# Side-chain substitutions in a nanobody against a hemerythrin domain

The target is a hemerythrin domain-containing protein from Chitinophagaceae. The site is a largely helical surface that mixes hydrophobic and charged side chains.

Target sequence: MEQNAVLQPFLNHLASDRQICTQLLGNIMAGKSSKTTKQAVVNFWINNLQKHMEAEEKTLIPFLVQHHFGLQYTNLLHREHNTIRVLAERLPAAQEGDYIYEAFVKLVHEHLLFEDKVIFTRIEETIPARELAQL

Starting nanobody: EVQLVESGGGLVQAGGSLRLSCAASGFVSDINIYDWYRQAPGKQRVVVASIIGRYFIGYSNSVKGRFTISRDNAKNTVYLQMNSLKPEDTAVYYCAASIRRPGGKKTVYWGQGTQVTVSS

Predicted structure:
Amino acid sequence: MEQNAVLQPFLNHLASDRQICTQLLGNIMAGKSSKTTKQAVVNFWINNLQKHMEAEEKTLIPFLVQHHFGLQYTNLLHREHNTIRVLAERLPAAQEGDYIYEAFVKLVHEHLLFEDKVIFTRIEETIPARELAQL
Amino acid sequence: EVQLVESGGGLVQAGGSLRLSCAASGFVSDINIYDWYRQAPGKQRVVVASIIGRYFIGYSNSVKGRFTISRDNAKNTVYLQMNSLKPEDTAVYYCAASIRRPGGKKTVYWGQGTQVTVSS
Repeated sequence: MEQNAVLQPFLNHLASDRQICTQLLGNIMAGKSSKTTKQAVVNFWINNLQKHMEAEEKTLIPFLVQHHFGLQYTNLLHREHNTIRVLAERLPAAQEGDYIYEAFVKLVHEHLLFEDKVIFTRIEETIPARELAQL
Repeated sequence: EVQLVESGGGLVQAGGSLRLSCAASGFVSDINIYDWYRQAPGKQRVVVASIIGRYFIGYSNSVKGRFTISRDNAKNTVYLQMNSLKPEDTAVYYCAASIRRPGGKKTVYWGQGTQVTVSS
């Protein structure tokens, strides 16, 4: 009975947000309308990514700190979340053709890849299921 | 605290080049975003280039292809290389650093500004 079902809500956020972010990045690189793309980026932040980051900050990251997961990982998570928030604050004011929403989508894409390939991989490799149940 | 000091502004003819520098000191490891802004006479201050996090660089459409932002981490200095300058690039250029700490409010630190004047 060693399945990590307690992680599934976080993994669901990650999978959903990666799919949305990949679609947004593809639209940007294809030169789709900047107004439509801008609204989709804002909606992604408001409806999806913000909740994903808040869930991690509220429960997962403090748990990782308490279990000595490694400060280099948890500090980087916080720093990237804070950079995403600084950039998100600029989305409502961005002008058509402004690089801010392209930068946001690219930054988030790299961040979500880091979570998938580094953070959750390491959690599954290094934290026993019994300890994860405390999450 | 972060302190930013700009240099490198001046008068240049259209088609010319200038390199602006922004020396950062203090708690520079906390900086999330470096920006170059400019404010033309009678206009609002607008961003022209940014270094976002570790790897992302962005440019406004008006300067893309002509301006290059870069960073020297050993000197804690951000640069703006400005090529093919036009009279409409005339402005006061400001370096800015944005910091947001976990659970904290965003703080933006500004340099004093450096004048760039492009003559026709």

All structures and binding outcomes here are computed predictions, and experiments might show something different. Residues are numbered sequentially along each chain, not by an antibody scheme. Each variant is made from and compared with the reference, the best design so far.

## Arg100Asn

The binder is changed by Arg100Asn in CDR3, with no net effect on predicted binding. Arginine lies against target Asn82, Arg85 and Val86 and forms a salt bridge with Glu89. Asparagine touches only Asn82 and Val86. Relief of repulsion from Arg85, and new backbone hydrogen bonds between CDR1 and target Arg79, may offset the losses. Arg100 stays.

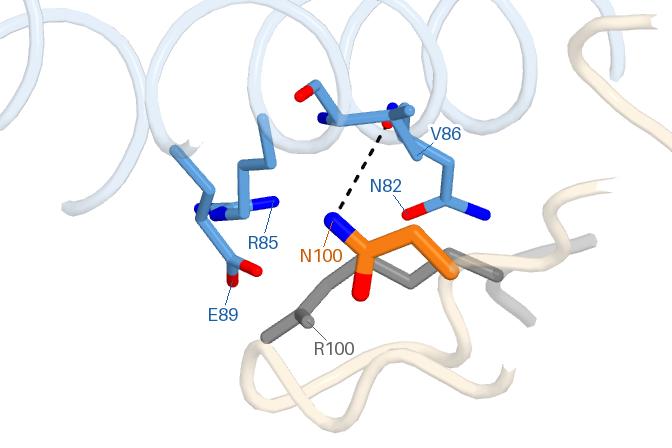
Arg100Asn, with the old side chain gray, the new one orange, and target Asn82, Arg85, Val86 and Glu89 blue. Throughout, dashed lines are the polar contacts of just the one model drawn; only those that persist from model to model count as bonds in the text.

## Asp35Tyr

With Asp35Tyr in CDR1, predicted binding goes down sharply. Aspartate forms a salt bridge with target Arg90, which a bulky, neutral tyrosine cannot replace. That loss is a plausible cause, but the variant cannot be placed reliably on the target, so its contacts are unknown. Asp35 is retained.

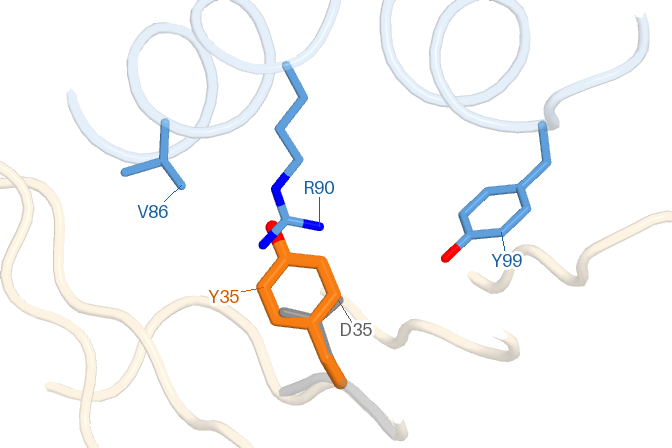
Asp35Tyr overlaid on the reference pose, with target Val86, Arg90 and Tyr99.

## Lys106Gln

For Lys106Gln in the binder's CDR3, predicted affinity improves. Both side chains touch target Val86, but glutamine replaces the salt bridge to Glu89 with a hydrogen bond. Elsewhere, binder Arg54 gains a salt bridge to target Glu80. A neutral polar group apparently suffices here, and this variant becomes the reference.

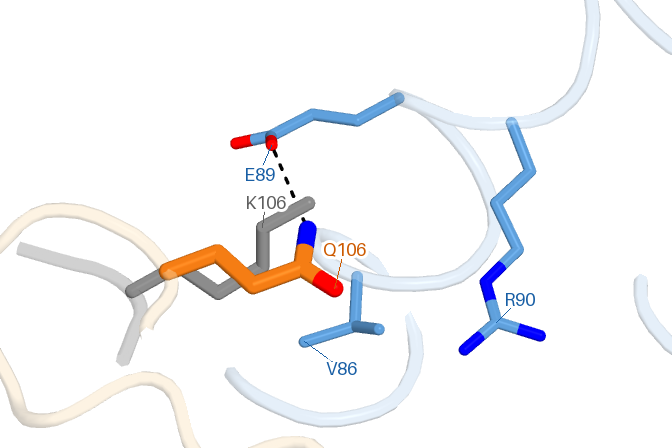
Lys106Gln beside target Val86, Glu89 and Arg90.

## Ser50Ile

Ser50Ile in CDR2 produces much weaker modelled binding. Serine both touches target Tyr99 and hydrogen-bonds to it, whereas isoleucine keeps only the packing. Losing the hydroxyl and adding bulk probably outweigh the new contacts of binder Val47 with target Glu96 and Tyr99. Ser50 stays.

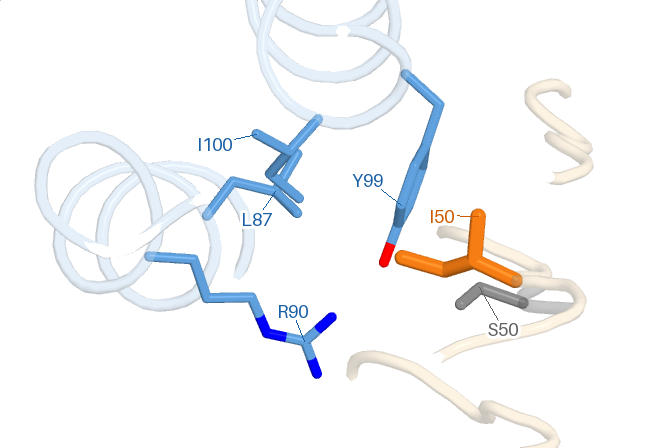
Ser50Ile among target Leu87, Arg90, Tyr99 and Ile100.

## Ile33Phe

The Ile33Phe form is predicted to perform worse than the reference. Either CDR1 side chain rests on target Val86, Leu87 and Arg90, and binder Val47 gains contacts, so the partners alone do not explain the decline. The rigid ring may fit less well, and isoleucine is kept.

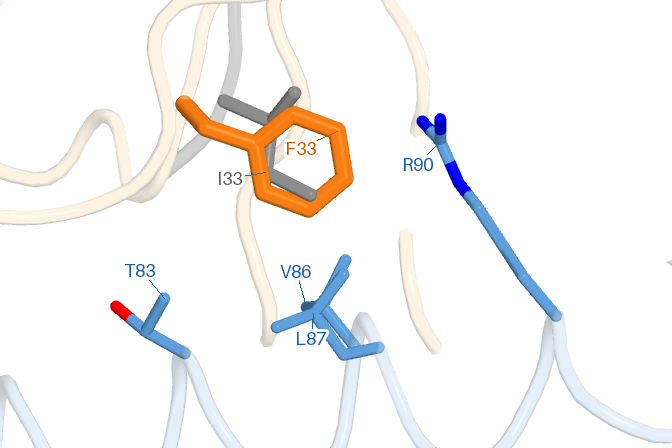
Ile33Phe with target Thr83, Val86, Leu87 and Arg90.

## Arg54His

Changing CDR2 by Arg54His has no net effect on computed binding. Arginine touches target Leu76 and pairs with Glu80, while the shorter histidine makes no lasting contact. These interactions seem to contribute little overall, and the reference is unchanged.

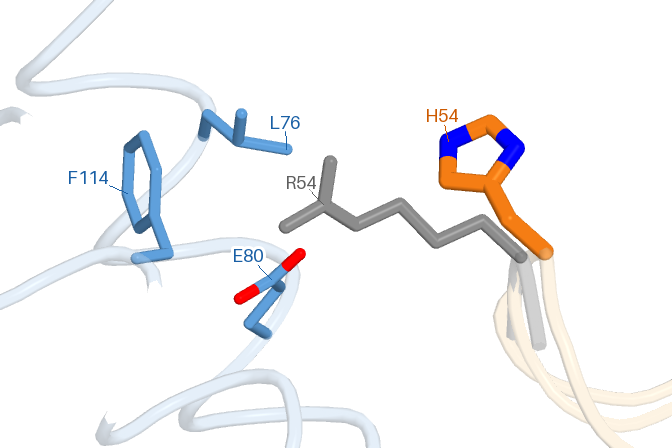
Arg54His with target Leu76, Glu80 and Phe114.

## Gln106Thr

With Gln106Thr in CDR3, predicted binding goes up. Threonine, like glutamine, touches target Val86 and hydrogen-bonds to Glu89, so the contacts leave the gain unexplained. A shorter side chain may give up less flexibility in making the same interactions. Thr106 is carried forward.

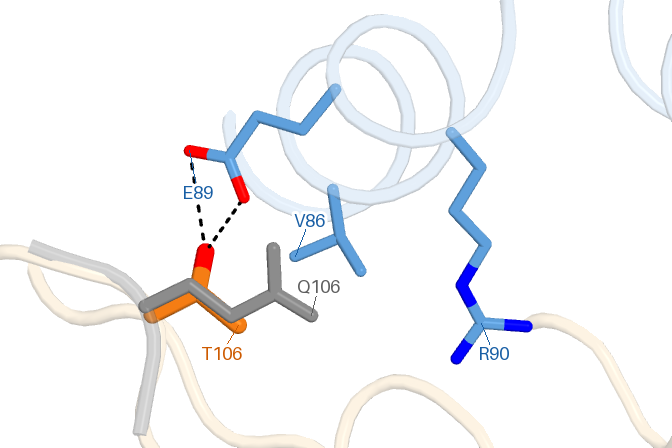
Gln106Thr beside target Val86, Glu89 and Arg90.

## Ser29Thr

For Ser29Thr in CDR1, predicted affinity is maintained. Serine has a backbone hydrogen bond with target Arg79, which threonine only grazes. That bond appears dispensable, but with no gain, Ser29 stays.

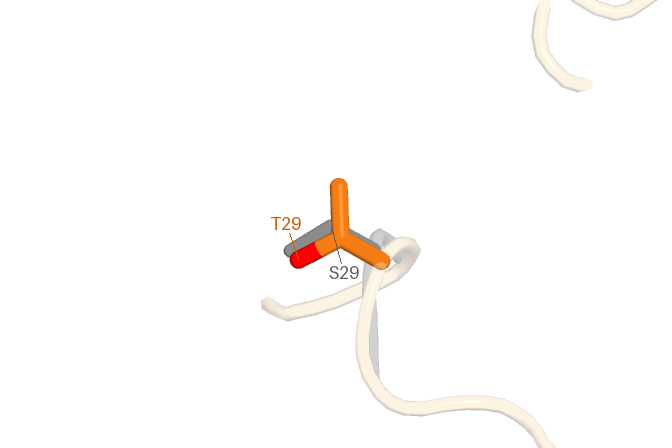
Ser29Thr, with no target residue near enough to be drawn.

## Ser50Gln

Ser50Gln produces weaker modelled binding and is set aside. Glutamine still touches target Tyr99 but loses the hydrogen bond, and binder Phe56 loses contact with target Glu102. Together with the isoleucine result, this suggests that polarity is not enough: serine's short reach probably puts its hydroxyl where Tyr99 can use it.

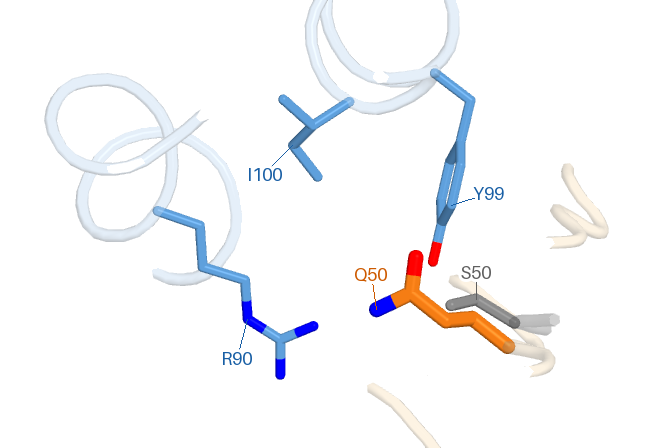
Ser50Gln with target Arg90, Tyr99 and Ile100.

## Phe56Ile

The Phe56Ile form is predicted to perform better than the reference. This CDR2 position keeps target Ala103 and Lys106 as neighbors and exchanges Glu102 for Leu107, plausibly a better partner for a hydrophobic side chain. Binder Asn32 also gains contact with target Val86, while binder Tyr55 leaves target Glu110. Ile56 joins Thr106 in the reference.

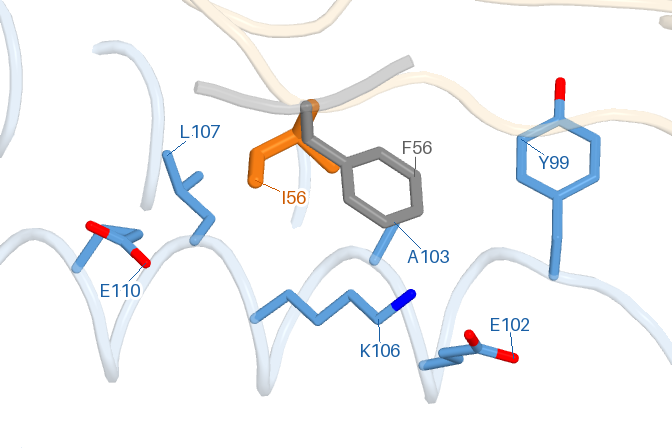
Phe56Ile with target Glu102, Ala103, Lys106 and Leu107 among the surrounding residues.

## Ile33Phe in the Ile56 and Thr106 background

When the current reference is changed by Ile33Phe, predicted binding is impaired. The ring again keeps target Val86, Leu87 and Arg90 as partners. However, binder Asn32 and Val47 lose their packing against target Val86 and Tyr99, respectively, and binder Ser98 loses its hydrogen bond to target Arg90. A poor steric fit would explain the decline in both backgrounds. Ile33 remains.

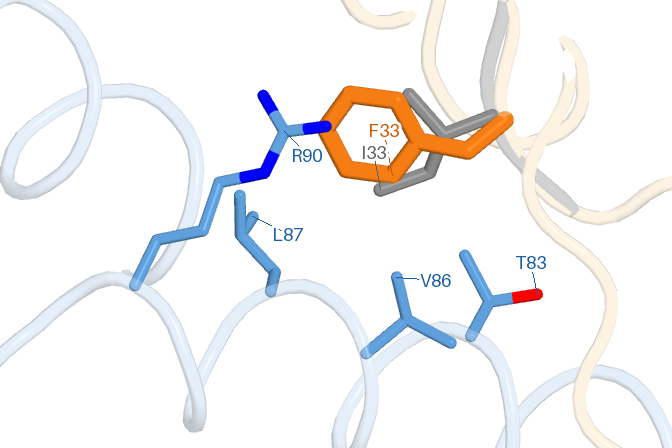
Ile33Phe in this background, beside target Thr83, Val86, Leu87 and Arg90.

## Pro102Leu

With Pro102Leu in CDR3, computed binding holds steady. Proline only brushes target Asn82, whereas leucine reaches Glu57 and His78. Binder Asn32 and Arg100 also gain interactions with target Asn82. The added contact brings no clear benefit, so proline is kept.

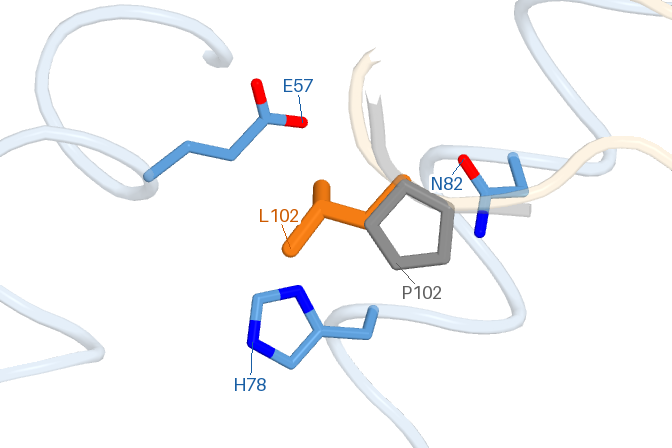
Pro102Leu with target Glu57, His78 and Asn82.

## Arg100Lys

For Arg100Lys, predicted affinity is maintained. Lysine preserves the positive charge, the salt bridge to target Glu89 and the packing along Asn82, Arg85 and Val86. As with asparagine, arginine's guanidinium group seems unnecessary, though the reference retains it.

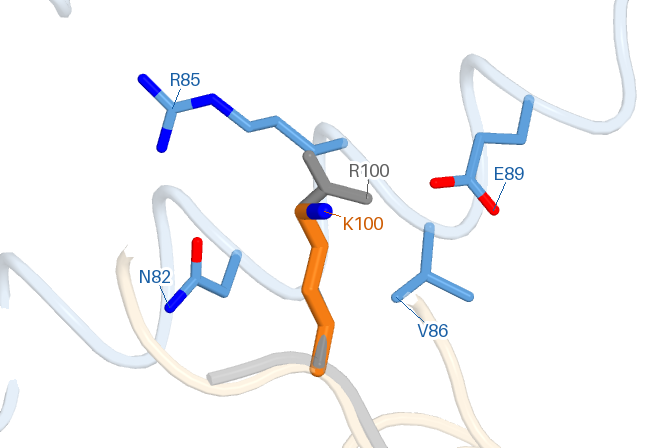
Arg100Lys beside target Asn82, Arg85, Val86 and Glu89.

## Pro102Trp

Pro102Trp leaves modelled binding essentially unaltered and is not adopted. Like leucine, tryptophan extends to target Glu57 and His78, beyond proline's reach. Covering these polar residues with a large, mostly nonpolar group may cost about as much in lost hydration as it gains in packing.

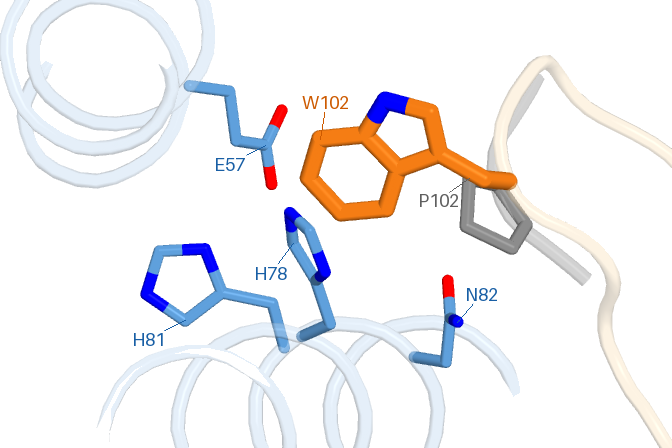
Pro102Trp with target Glu57, His78, His81 and Asn82.

## Arg54Pro

The Arg54Pro form is predicted to perform on a par with the reference. The salt bridge to target Glu80 disappears, and proline finds no stable partner. This agrees with the histidine result, perhaps because water competes effectively for the two charges. Arg54 stays.

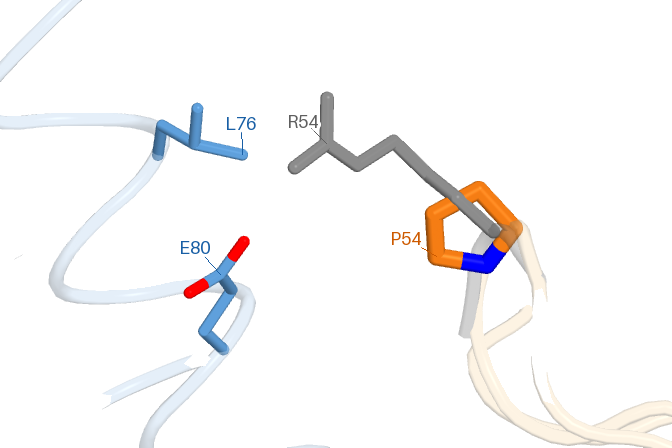
Arg54Pro with target Leu76 and Glu80.

## Ile56Tyr

Changing the binder by Ile56Tyr impairs predicted binding. Tyrosine touches target Ala103 and Lys106 but misses Leu107, and a new backbone hydrogen bond between binder Ser50 and target Tyr99 does not compensate. Phenylalanine also misses Leu107, supporting the inference that this contact favors isoleucine, which is retained.

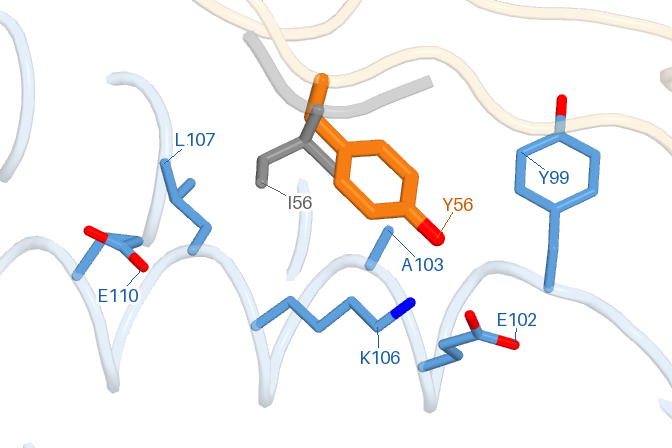
Ile56Tyr with target Tyr99, Ala103, Lys106 and Leu107 among the surrounding residues.

## Asn32Val

With Asn32Val in CDR1, predicted binding stays about the same. Valine gives up the hydrogen bond to target Thr83 but still lies against Thr83 and Val86. That packing, with a backbone hydrogen bond gained between binder Arg100 and target Asn82, may cover the loss. Asn32 is kept.

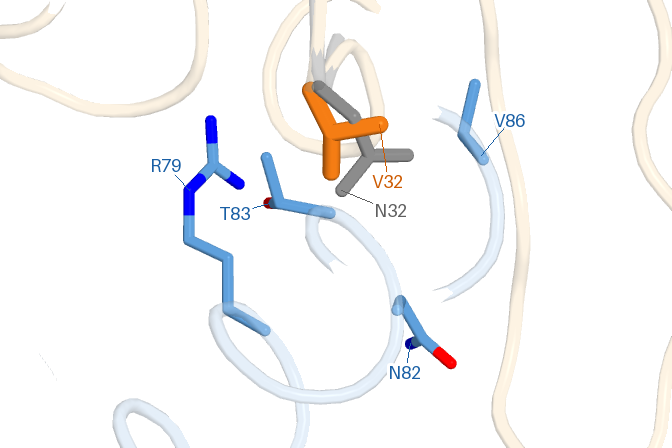
Asn32Val with target Arg79, Asn82, Thr83 and Val86.

## Phe56Ile+Lys106Thr and the target's preferences

The best design of the series differs from the start by Phe56Ile+Lys106Thr. Its predicted binding is far better, and its interface is modelled with confidence.

Final nanobody: EVQLVESGGGLVQAGGSLRLSCAASGFVSDINIYDWYRQAPGKQRVVVASIIGRYIIGYSNSVKGRFTISRDNAKNTVYLQMNSLKPEDTAVYYCAASIRRPGGKTTVYWGQGTQVTVSS

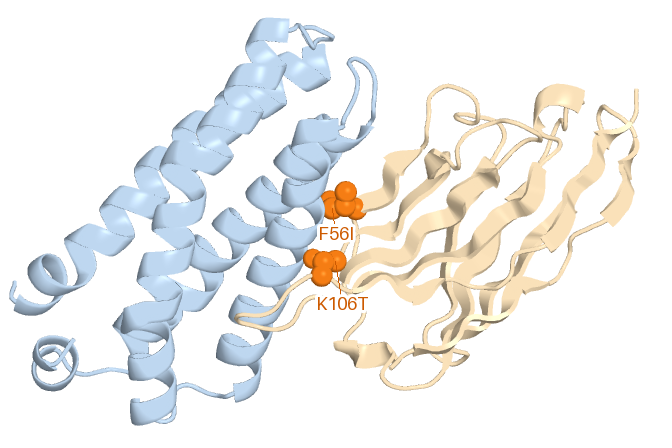
The whole complex, with the target pale blue, the binder pale orange, and the Phe56Ile+Lys106Thr side chains as orange spheres.

The predictions favor branched aliphatic side chains on the target's hydrophobic patches: binder Ile33 against Val86 and Leu87, and binder Ile56 against Ala103 and Leu107. Around them, they favor short polar residues in the binder: Asp35 paired with target Arg90, Ser50 hydrogen-bonded to target Tyr99, and Thr106 meeting target Val86 and Glu89.

Binder positions 29, 32, 54, 100 and 102 tolerate the substitutions tried without predicted gain. The changes to avoid, according to the predictions, are aromatic rings at binder positions 33, 35 and 56, and larger side chains in place of Ser50.